Client: The target is Glutaredoxin-1 from Protostomia.

Target sequence: MNSKAFVDGLIKSNKVVVFSKSYCPYCHKAKAALETQNLKPGAMEWLEIENRPDCNEIQDYLQSITGGRSVPRVFINQKFFGGGDDTAAAAKNGKLAQLLKEAGAV

Starting nanobody: QVQLQESGGGLVQAGGSLRLSCAASGRTFSIYDMGWFRQAPGKEREFVAAIRRFGLITYDADSVKGRFAISRDNAKNTVYLQMNSLKPEDTAVYYCAARDDGDGYDSERAYFYWGQGTQVTVSS

The predicted pose of the binder on its target:
């Protein structure tokens, strides 16, 4: 069982990680917000999980470390940041830009 | 699996202030996002404010922005709603609610645990 190692590895190795499902409106909201931020090439790992055999295990692990299993789950600088609502709000108020700069993602 | 109890409501003159409290018992309060909703007579329940489980991110309805502030004290298992510059249209039963971490902070369908409510009446 490798969902912990897989998720933790993505979070450690990438400045921004988003766990997503392609049909999810809140995931689209997060993506739209992040796309306003001029991220460096390679700064963000965007993972669609709905068709993965380990989708449920990934969501269970995300629930254990973030308090929720729903997508999107957005991580910045190795820390859970929030969902699509949080990402959009942070884009509007300038906090997303600040966090991405601190992470070296812009 | 969490039980919520609001307090602090009452009668107040327009322009005044009240602080509502919502005490949680049962499961650990710190695992939940919290929200306040209100319902005036003959109207549907509407979103007022929400706070994420870690307390760093808050959301306010436009109708209360700048006047109301949500906060939480995880050590006391309590969420608060500070209400300033109260108006007669703020008259309602105010409900505390809890949900799992996720999106939909202003959707009452996202909240599965609800208090019984506390009445706030703002006289002109």
């Amino acid at each position: 069982m490798n969902s912990k190692a897989f998720v933790d590895g993505l979070i450690k190795s990438n400045k921004v990680v988003v766990f997503s499902k392609s049909y999810c409106p809140y995931c689209h909201k997060a993506k739209a917000a992040l796309e306003t931020q001029n991220l460096k090439p390679g700064a963000m790992e965007w993972l669609e999980i709905e068709n993965r055999p380990d989708c449920n295990e990934i969501q269970d692990y995300l629930q254990s470390i973030t308090g929720g299993r729903s997508v999107p789950r957005v991580f910045i600088n190795q820390k859970f940041f929030g969902g699509g609502d949080d990402t959009a709000a942070a884009a509007k108020n300038g906090k997303l830009a600040q966090l991405l700069k601190e992470a070296g993602a812009v | 699996q969490v039980q919520l109890q609001e307090s602090g409501g009452g009668l107040v003159q327009a322009g005044g202030s009240l602080r509502l409290s919502c005490a949680a018992s049962g499961r650990t309060f710190s695992i939940y996002d919290m929200g306040w909703f209100r319902q005036a007579p003959g109207k549907e329940r509407e979103f007022v404010a929400a706070i994420r489980r870690f307390g760093l991110i808050t959301y306010d309805a436009d109708s209360v922005k700048g006047r109301f502030a949500i906060s939480r004290d995880n050590a006391k298992n309590t969420v608060y709603l500070q209400m300033n510059s109260l108006k007669p249209e703020d008259t309602a039963v105010y409900y505390c609610a809890a949900r799992d971490d996720g999106d939909g902070y202003d959707s009452e369908r996202a909240y599965f645990y609800w208090g019984q409510g506390t009445q706030v009446t703002v006289s002109s």

Consultant: Every structure and effect discussed here is a prediction, and none rests on a binding measurement.

Client: What do the binder replacements G104Y and Y105W do? In CDR3, the G104 backbone hydrogen-bonds to target D85, and Y105 rests against that same residue.

Consultant: The pair is predicted to be strongly deleterious, so the starting design remains the template, the best design so far. The variant has no reliable placement on the target. Added bulk may crowd the loop, but either replacement could be responsible.

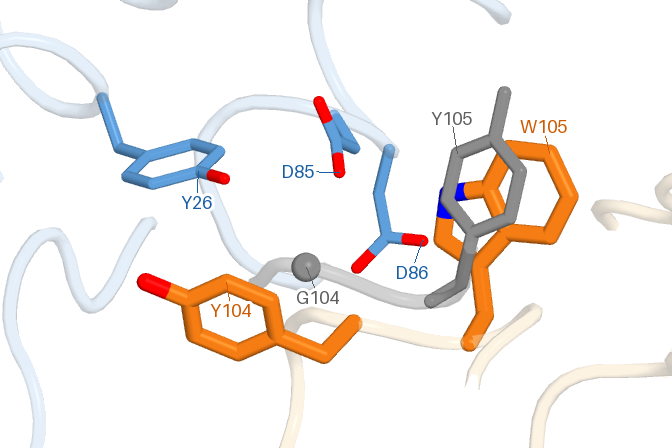
G104Y and Y105W near target Y26, D85 and D86, with old side chains gray, new ones orange and target residues blue. Throughout, dashed lines are the polar contacts of just the one model drawn; the text goes by what most predictions agree on, which may be fewer bonds.

Client: And G104Y alone, changing only the glycine that bonds to target D85?

Consultant: That is also predicted to be highly deleterious, with no dependable binding pose. Glycine probably allows a close approach or a backbone shape that tyrosine cannot match.

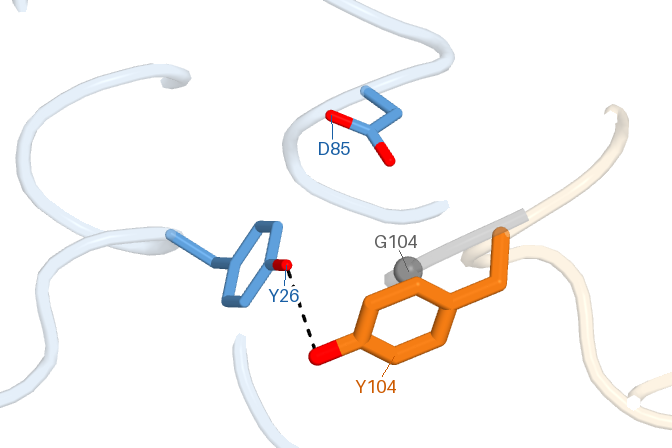
G104Y beside target Y26 and D85.

Client: What about R53K with D103I? In CDR2, R53 hydrogen-bonds to the backbone of target T66. In CDR3, D103 lies against target Y26, G83, G84 and D85, hydrogen-bonding to the G84 and D85 backbone.

Consultant: A large deleterious effect is predicted, and the binder's position becomes uncertain. Lysine keeps the positive charge, whereas isoleucine's side chain cannot hydrogen-bond, so I suspect D103I, though this variant does not separate them.

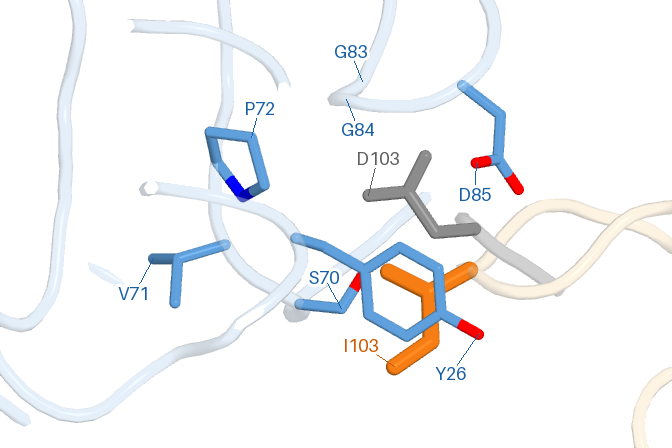
D103I among target Y26, G83, G84 and D85.

Client: Suppose F54R accompanies G104Y. F54, in CDR2, has no stable target contact, while G104 has its bond to target D85.

Consultant: This combination is predicted to be severely deleterious. No convincing complex emerges, as with G104Y alone, so it says little about binder position 54.

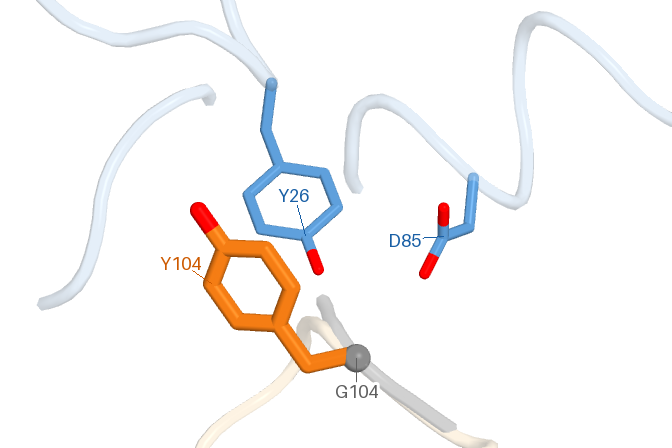
G104Y near target Y26 and D85, with the variant laid onto the template's pose.

Client: How do D101F and G104P fare? D101, in CDR3, shares a backbone hydrogen bond with target G67, touches target G67 and F80, and forms a salt bridge with target R73. G104 bonds to target D85.

Consultant: They are predicted to be strongly deleterious, leaving the pose unresolved. Proline restricts the backbone and lacks an amide hydrogen, and phenylalanine may be too large; either could disturb the loop.

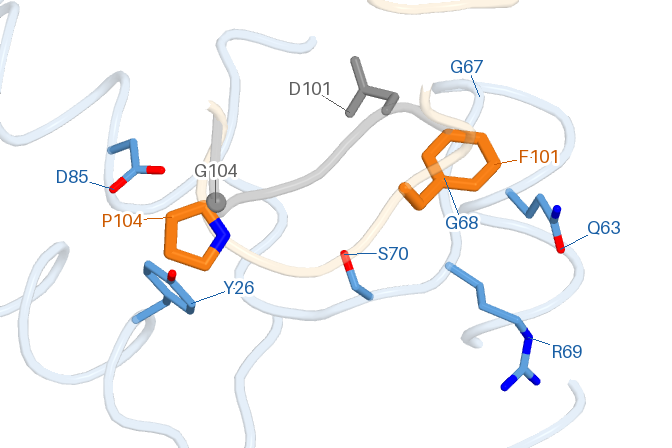
D101F and G104P overlaid on the template's pose, near target Y26, G67, G68 and D85.

Client: What if both aspartates change, through D101W and D103V? One faces target G67, R73 and F80, the other target Y26 and G83 to D85.

Consultant: The effect is predicted to be very deleterious, and no trustworthy pose remains. Valine presumably forfeits the hydrogen bonds to the target backbone, although tryptophan's bulk could also contribute.

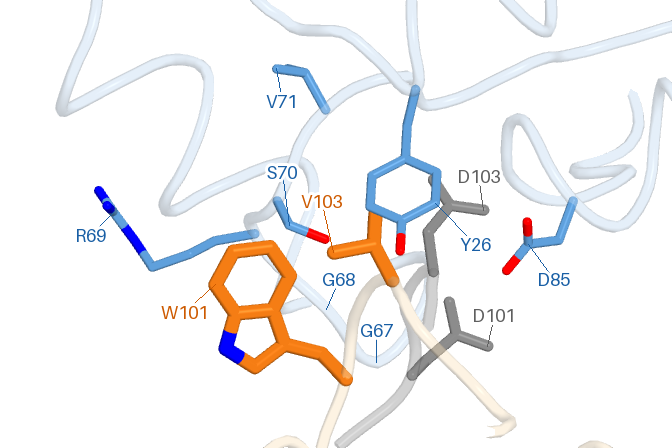
D101W and D103V superimposed on the template's pose, near target Y26, G67, S70 and D85.

Client: What does Y105L do to the contact between the binder's tyrosine and target D85?

Consultant: It is predicted to be deleterious. Leucine only grazes target D85, binder Y59 loses its hydrogen bond to that residue's backbone, and binder D103 comes near the like charge of target D86. The broad ring probably covers this surface better than a shorter, branched chain.

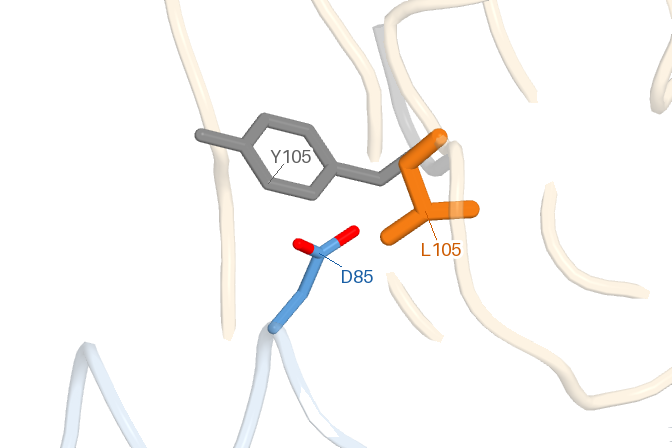
Y105L next to target D85.

Client: And D101I, replacing the aspartate that touches target G67 and F80 and pairs with target R73?

Consultant: That replacement is predicted to be beneficial, and the variant becomes the template. I101 keeps the contacts with target G67 and F80, and a hydrogen bond from its backbone to target R73 takes the salt bridge's place. Binder D100 now meets target G68, while binder R53 and Y59 lose their bonds to the target backbone. Perhaps stripping water from a carboxylate beside target F80 costs more than the salt bridge repays.

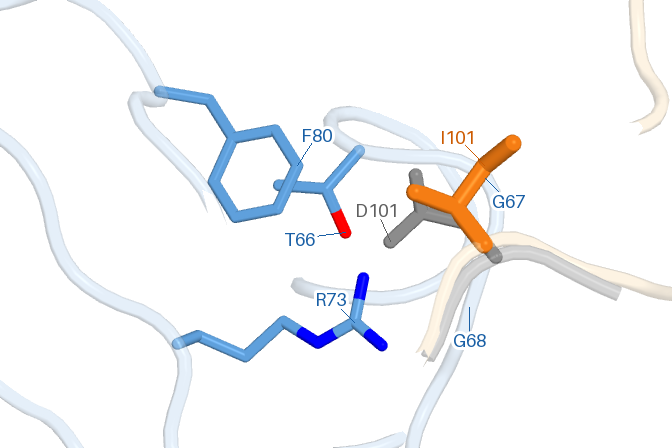
D101I with target G67, G68, R73 and F80.

Client: What follows from R52N with E108T? R52, in CDR2, forms a salt bridge with target D86, and E108, in CDR3, makes no lasting contact.

Consultant: Together they are predicted to be deleterious, so neither is kept. N52 scarcely reaches target D86, and T108 stays uninvolved. Binder I57 gains contact with target D86 and binder Y59 regains its backbone bond, but binder D100 leaves target G68. Binder D33 now sits near target D86, suggesting that arginine both attracts that acid and offsets repulsion.

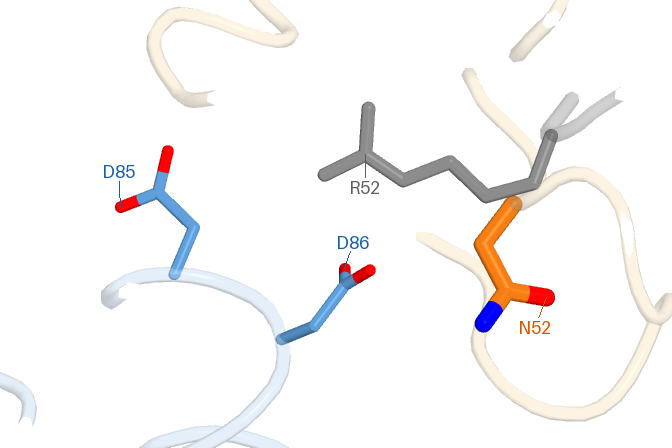
R52N facing target D85 and D86.

Client: How about E108T with I101N? E108 has no steady partner, while I101 touches target G67 and F80 and bonds through its backbone to target G67 and R73.

Consultant: This pairing is predicted to be beneficial, and both replacements enter the template. N101 preserves the contacts with target G67 and F80 and hydrogen-bonds to target R73. Binder R53 and Y59 recover their bonds to the target backbone, Y59 also meets target A89, and binder D100 leaves target G68. A neutral amide may suit this partly polar site. T108 still has no regular contact, but its contribution cannot be separated.

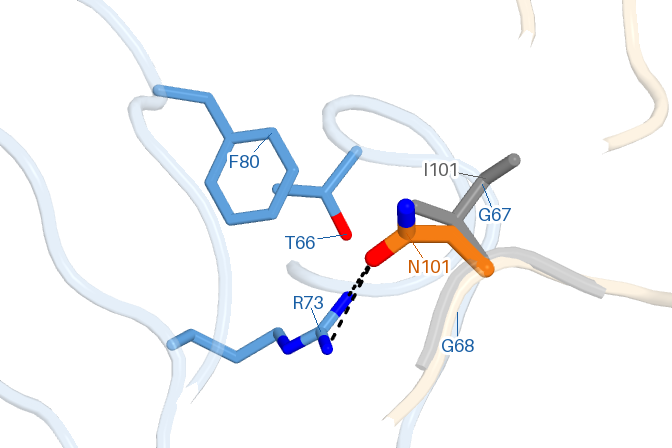
I101N with target T66, G67, R73 and F80.

Client: What happens with G102L and Y105F in CDR3? G102 brushes target S70 and R73, and Y105 leans on target D85.

Consultant: The variant is predicted to be highly deleterious and cannot be placed reliably. Leucine may not fit where glycine sits, though losing the tyrosine hydroxyl could matter too.

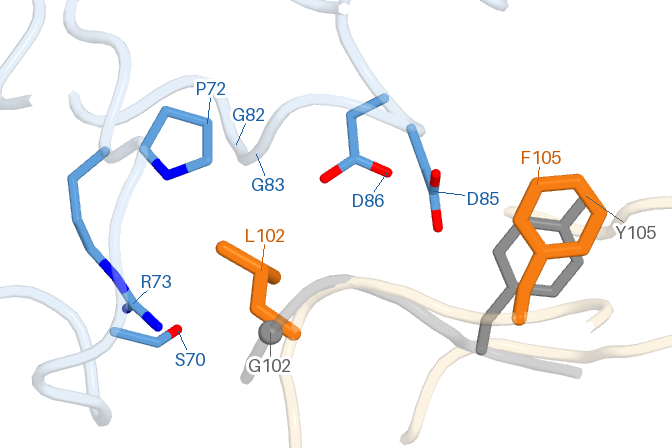
G102L and Y105F near target S70, R73, D85 and D86.

Client: And N101D, changing the amide that touches target G67 and F80 and bonds to target R73?

Consultant: It is predicted to be strongly deleterious. The contacts with target G67 and F80 persist and the salt bridge to target R73 returns, so contacts alone do not explain the loss. It fits the idea that a negative charge is costly to shield from water here.

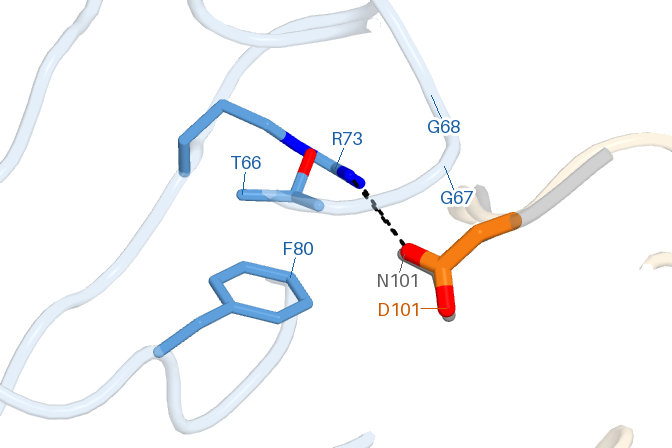
N101D beside target G67, R73 and F80.

Client: What about R52G, at the arginine paired with target D86?

Consultant: A large deleterious effect is predicted, with no settled pose. Glycine removes both charge and reach, which supports the inference that this salt bridge anchors CDR2.

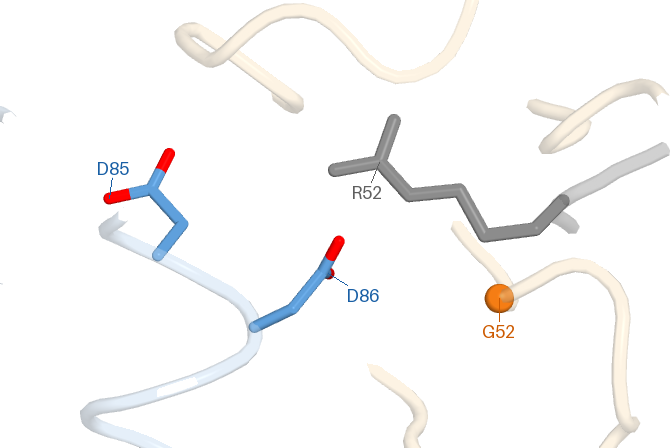
R52G opposite target D85 and D86.

Client: How does G104P behave alone, given the glycine's backbone bond to target D85?

Consultant: By itself it is predicted to be severely deleterious, and the binding geometry is uncertain. As with tyrosine, the loop probably misses glycine's small size or flexibility.

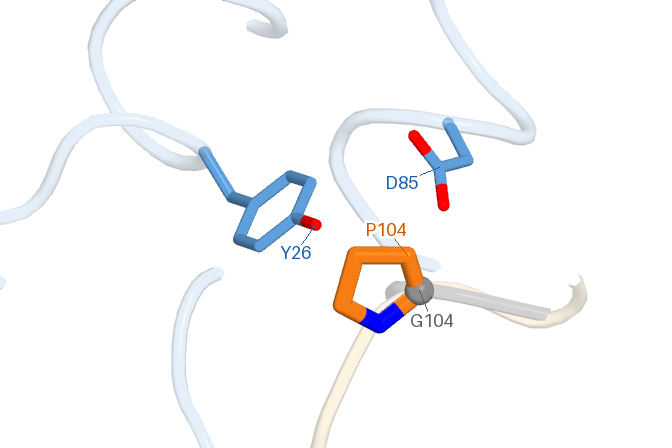
G104P placed on the template's pose, near target Y26 and D85.

Client: What of R53W with N101E? R53 bonds to the backbone of target T66, and N101 meets target G67, R73 and F80.

Consultant: These are predicted to be very deleterious, yielding no credible pose. Glutamate restores a negative charge where aspartate is disfavored, but the bulky tryptophan may share the blame.

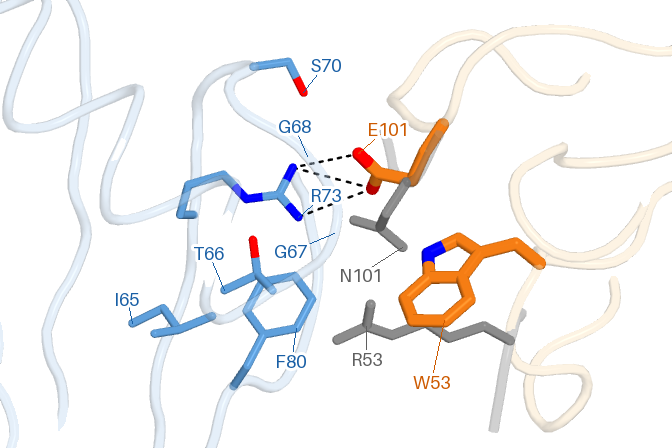
N101E and R53W near target T66, G67, R73 and F80.

Client: And D103N? The aspartate nestles against target Y26 and G83 to D85, bonding to the backbone there while close to the like charge of target D85.

Consultant: The replacement is predicted to be strongly deleterious. Despite the similar shape, no clear pose survives. Target G84 and D85 lie at the start of a helix, where exposed backbone amides often welcome a carboxylate, and that attraction probably outweighs the nearby repulsion.

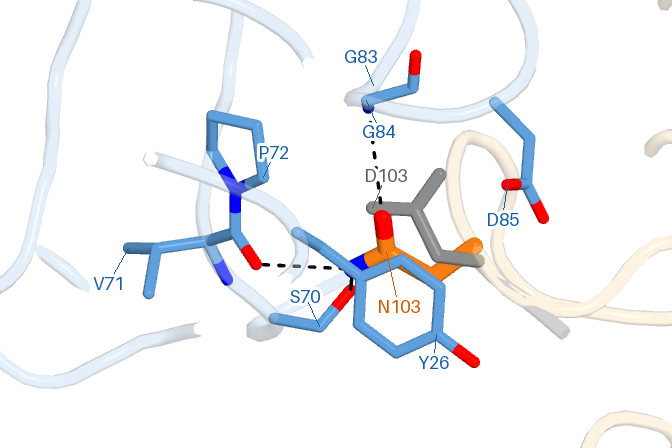
D103N among target Y26, G83, G84 and D85.

Client: What does R53T do, replacing the arginine that bonds to the backbone of target T66?

Consultant: It is predicted to be beneficial and joins the template. T53 makes no persistent contact, but binder F54 now settles against target T66 and F80. Binder Y59 loses its bond to the backbone of target D85, and binder D103 nears the like charge of target D86. The smaller side chain may let the neighboring ring pack well enough to cover those costs.

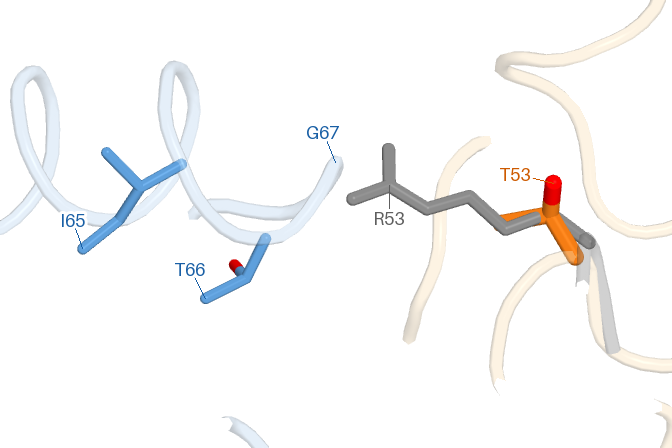
R53T near target I65, T66 and G67.

Client: Which design comes out best overall?

Consultant: The one carrying R53T, D101N and E108T. Together these are predicted to be strongly beneficial relative to the start, and the modelled interface is a confident one.

Its sequence is: QVQLQESGGGLVQAGGSLRLSCAASGRTFSIYDMGWFRQAPGKEREFVAAIRTFGLITYDADSVKGRFAISRDNAKNTVYLQMNSLKPEDTAVYYCAARDNGDGYDSTRAYFYWGQGTQVTVSS

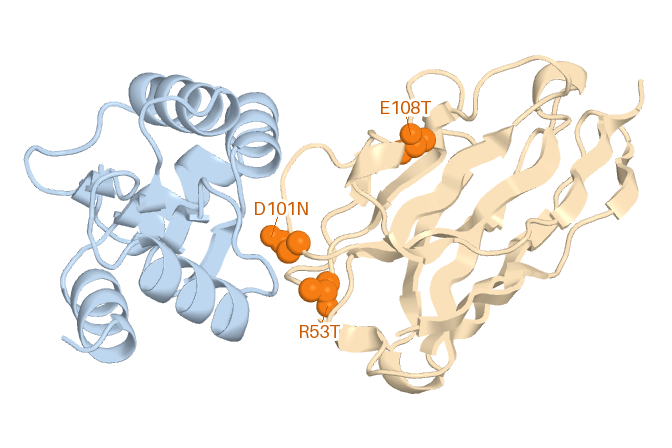
The whole final complex, with the target pale blue, the binder pale orange and side chains that differ from the start as orange spheres.

Client: So what does this target want from a binder?

Consultant: Around the target helix beginning at G84, the predictions favor aspartate at binder position 103 to bond to the backbone, glycine at 104 for a close fit, and tyrosine over leucine at 105. Binder R52 supplies a positive partner for target D86, while binder Y59 hydrogen-bonds to that acid and touches target A89.

Around target T66, G67 and F80, they favor an uncharged, medium-sized residue such as asparagine at binder position 101, and threonine at 53 beside the packed ring of binder F54. The value of binder T108 remains unclear.

They argue against a negative charge at binder position 101, removing the charge at 52 or 103, and tyrosine or proline at 104. Large side chains at 101 and 102 are also suspect, although those appear only alongside other replacements.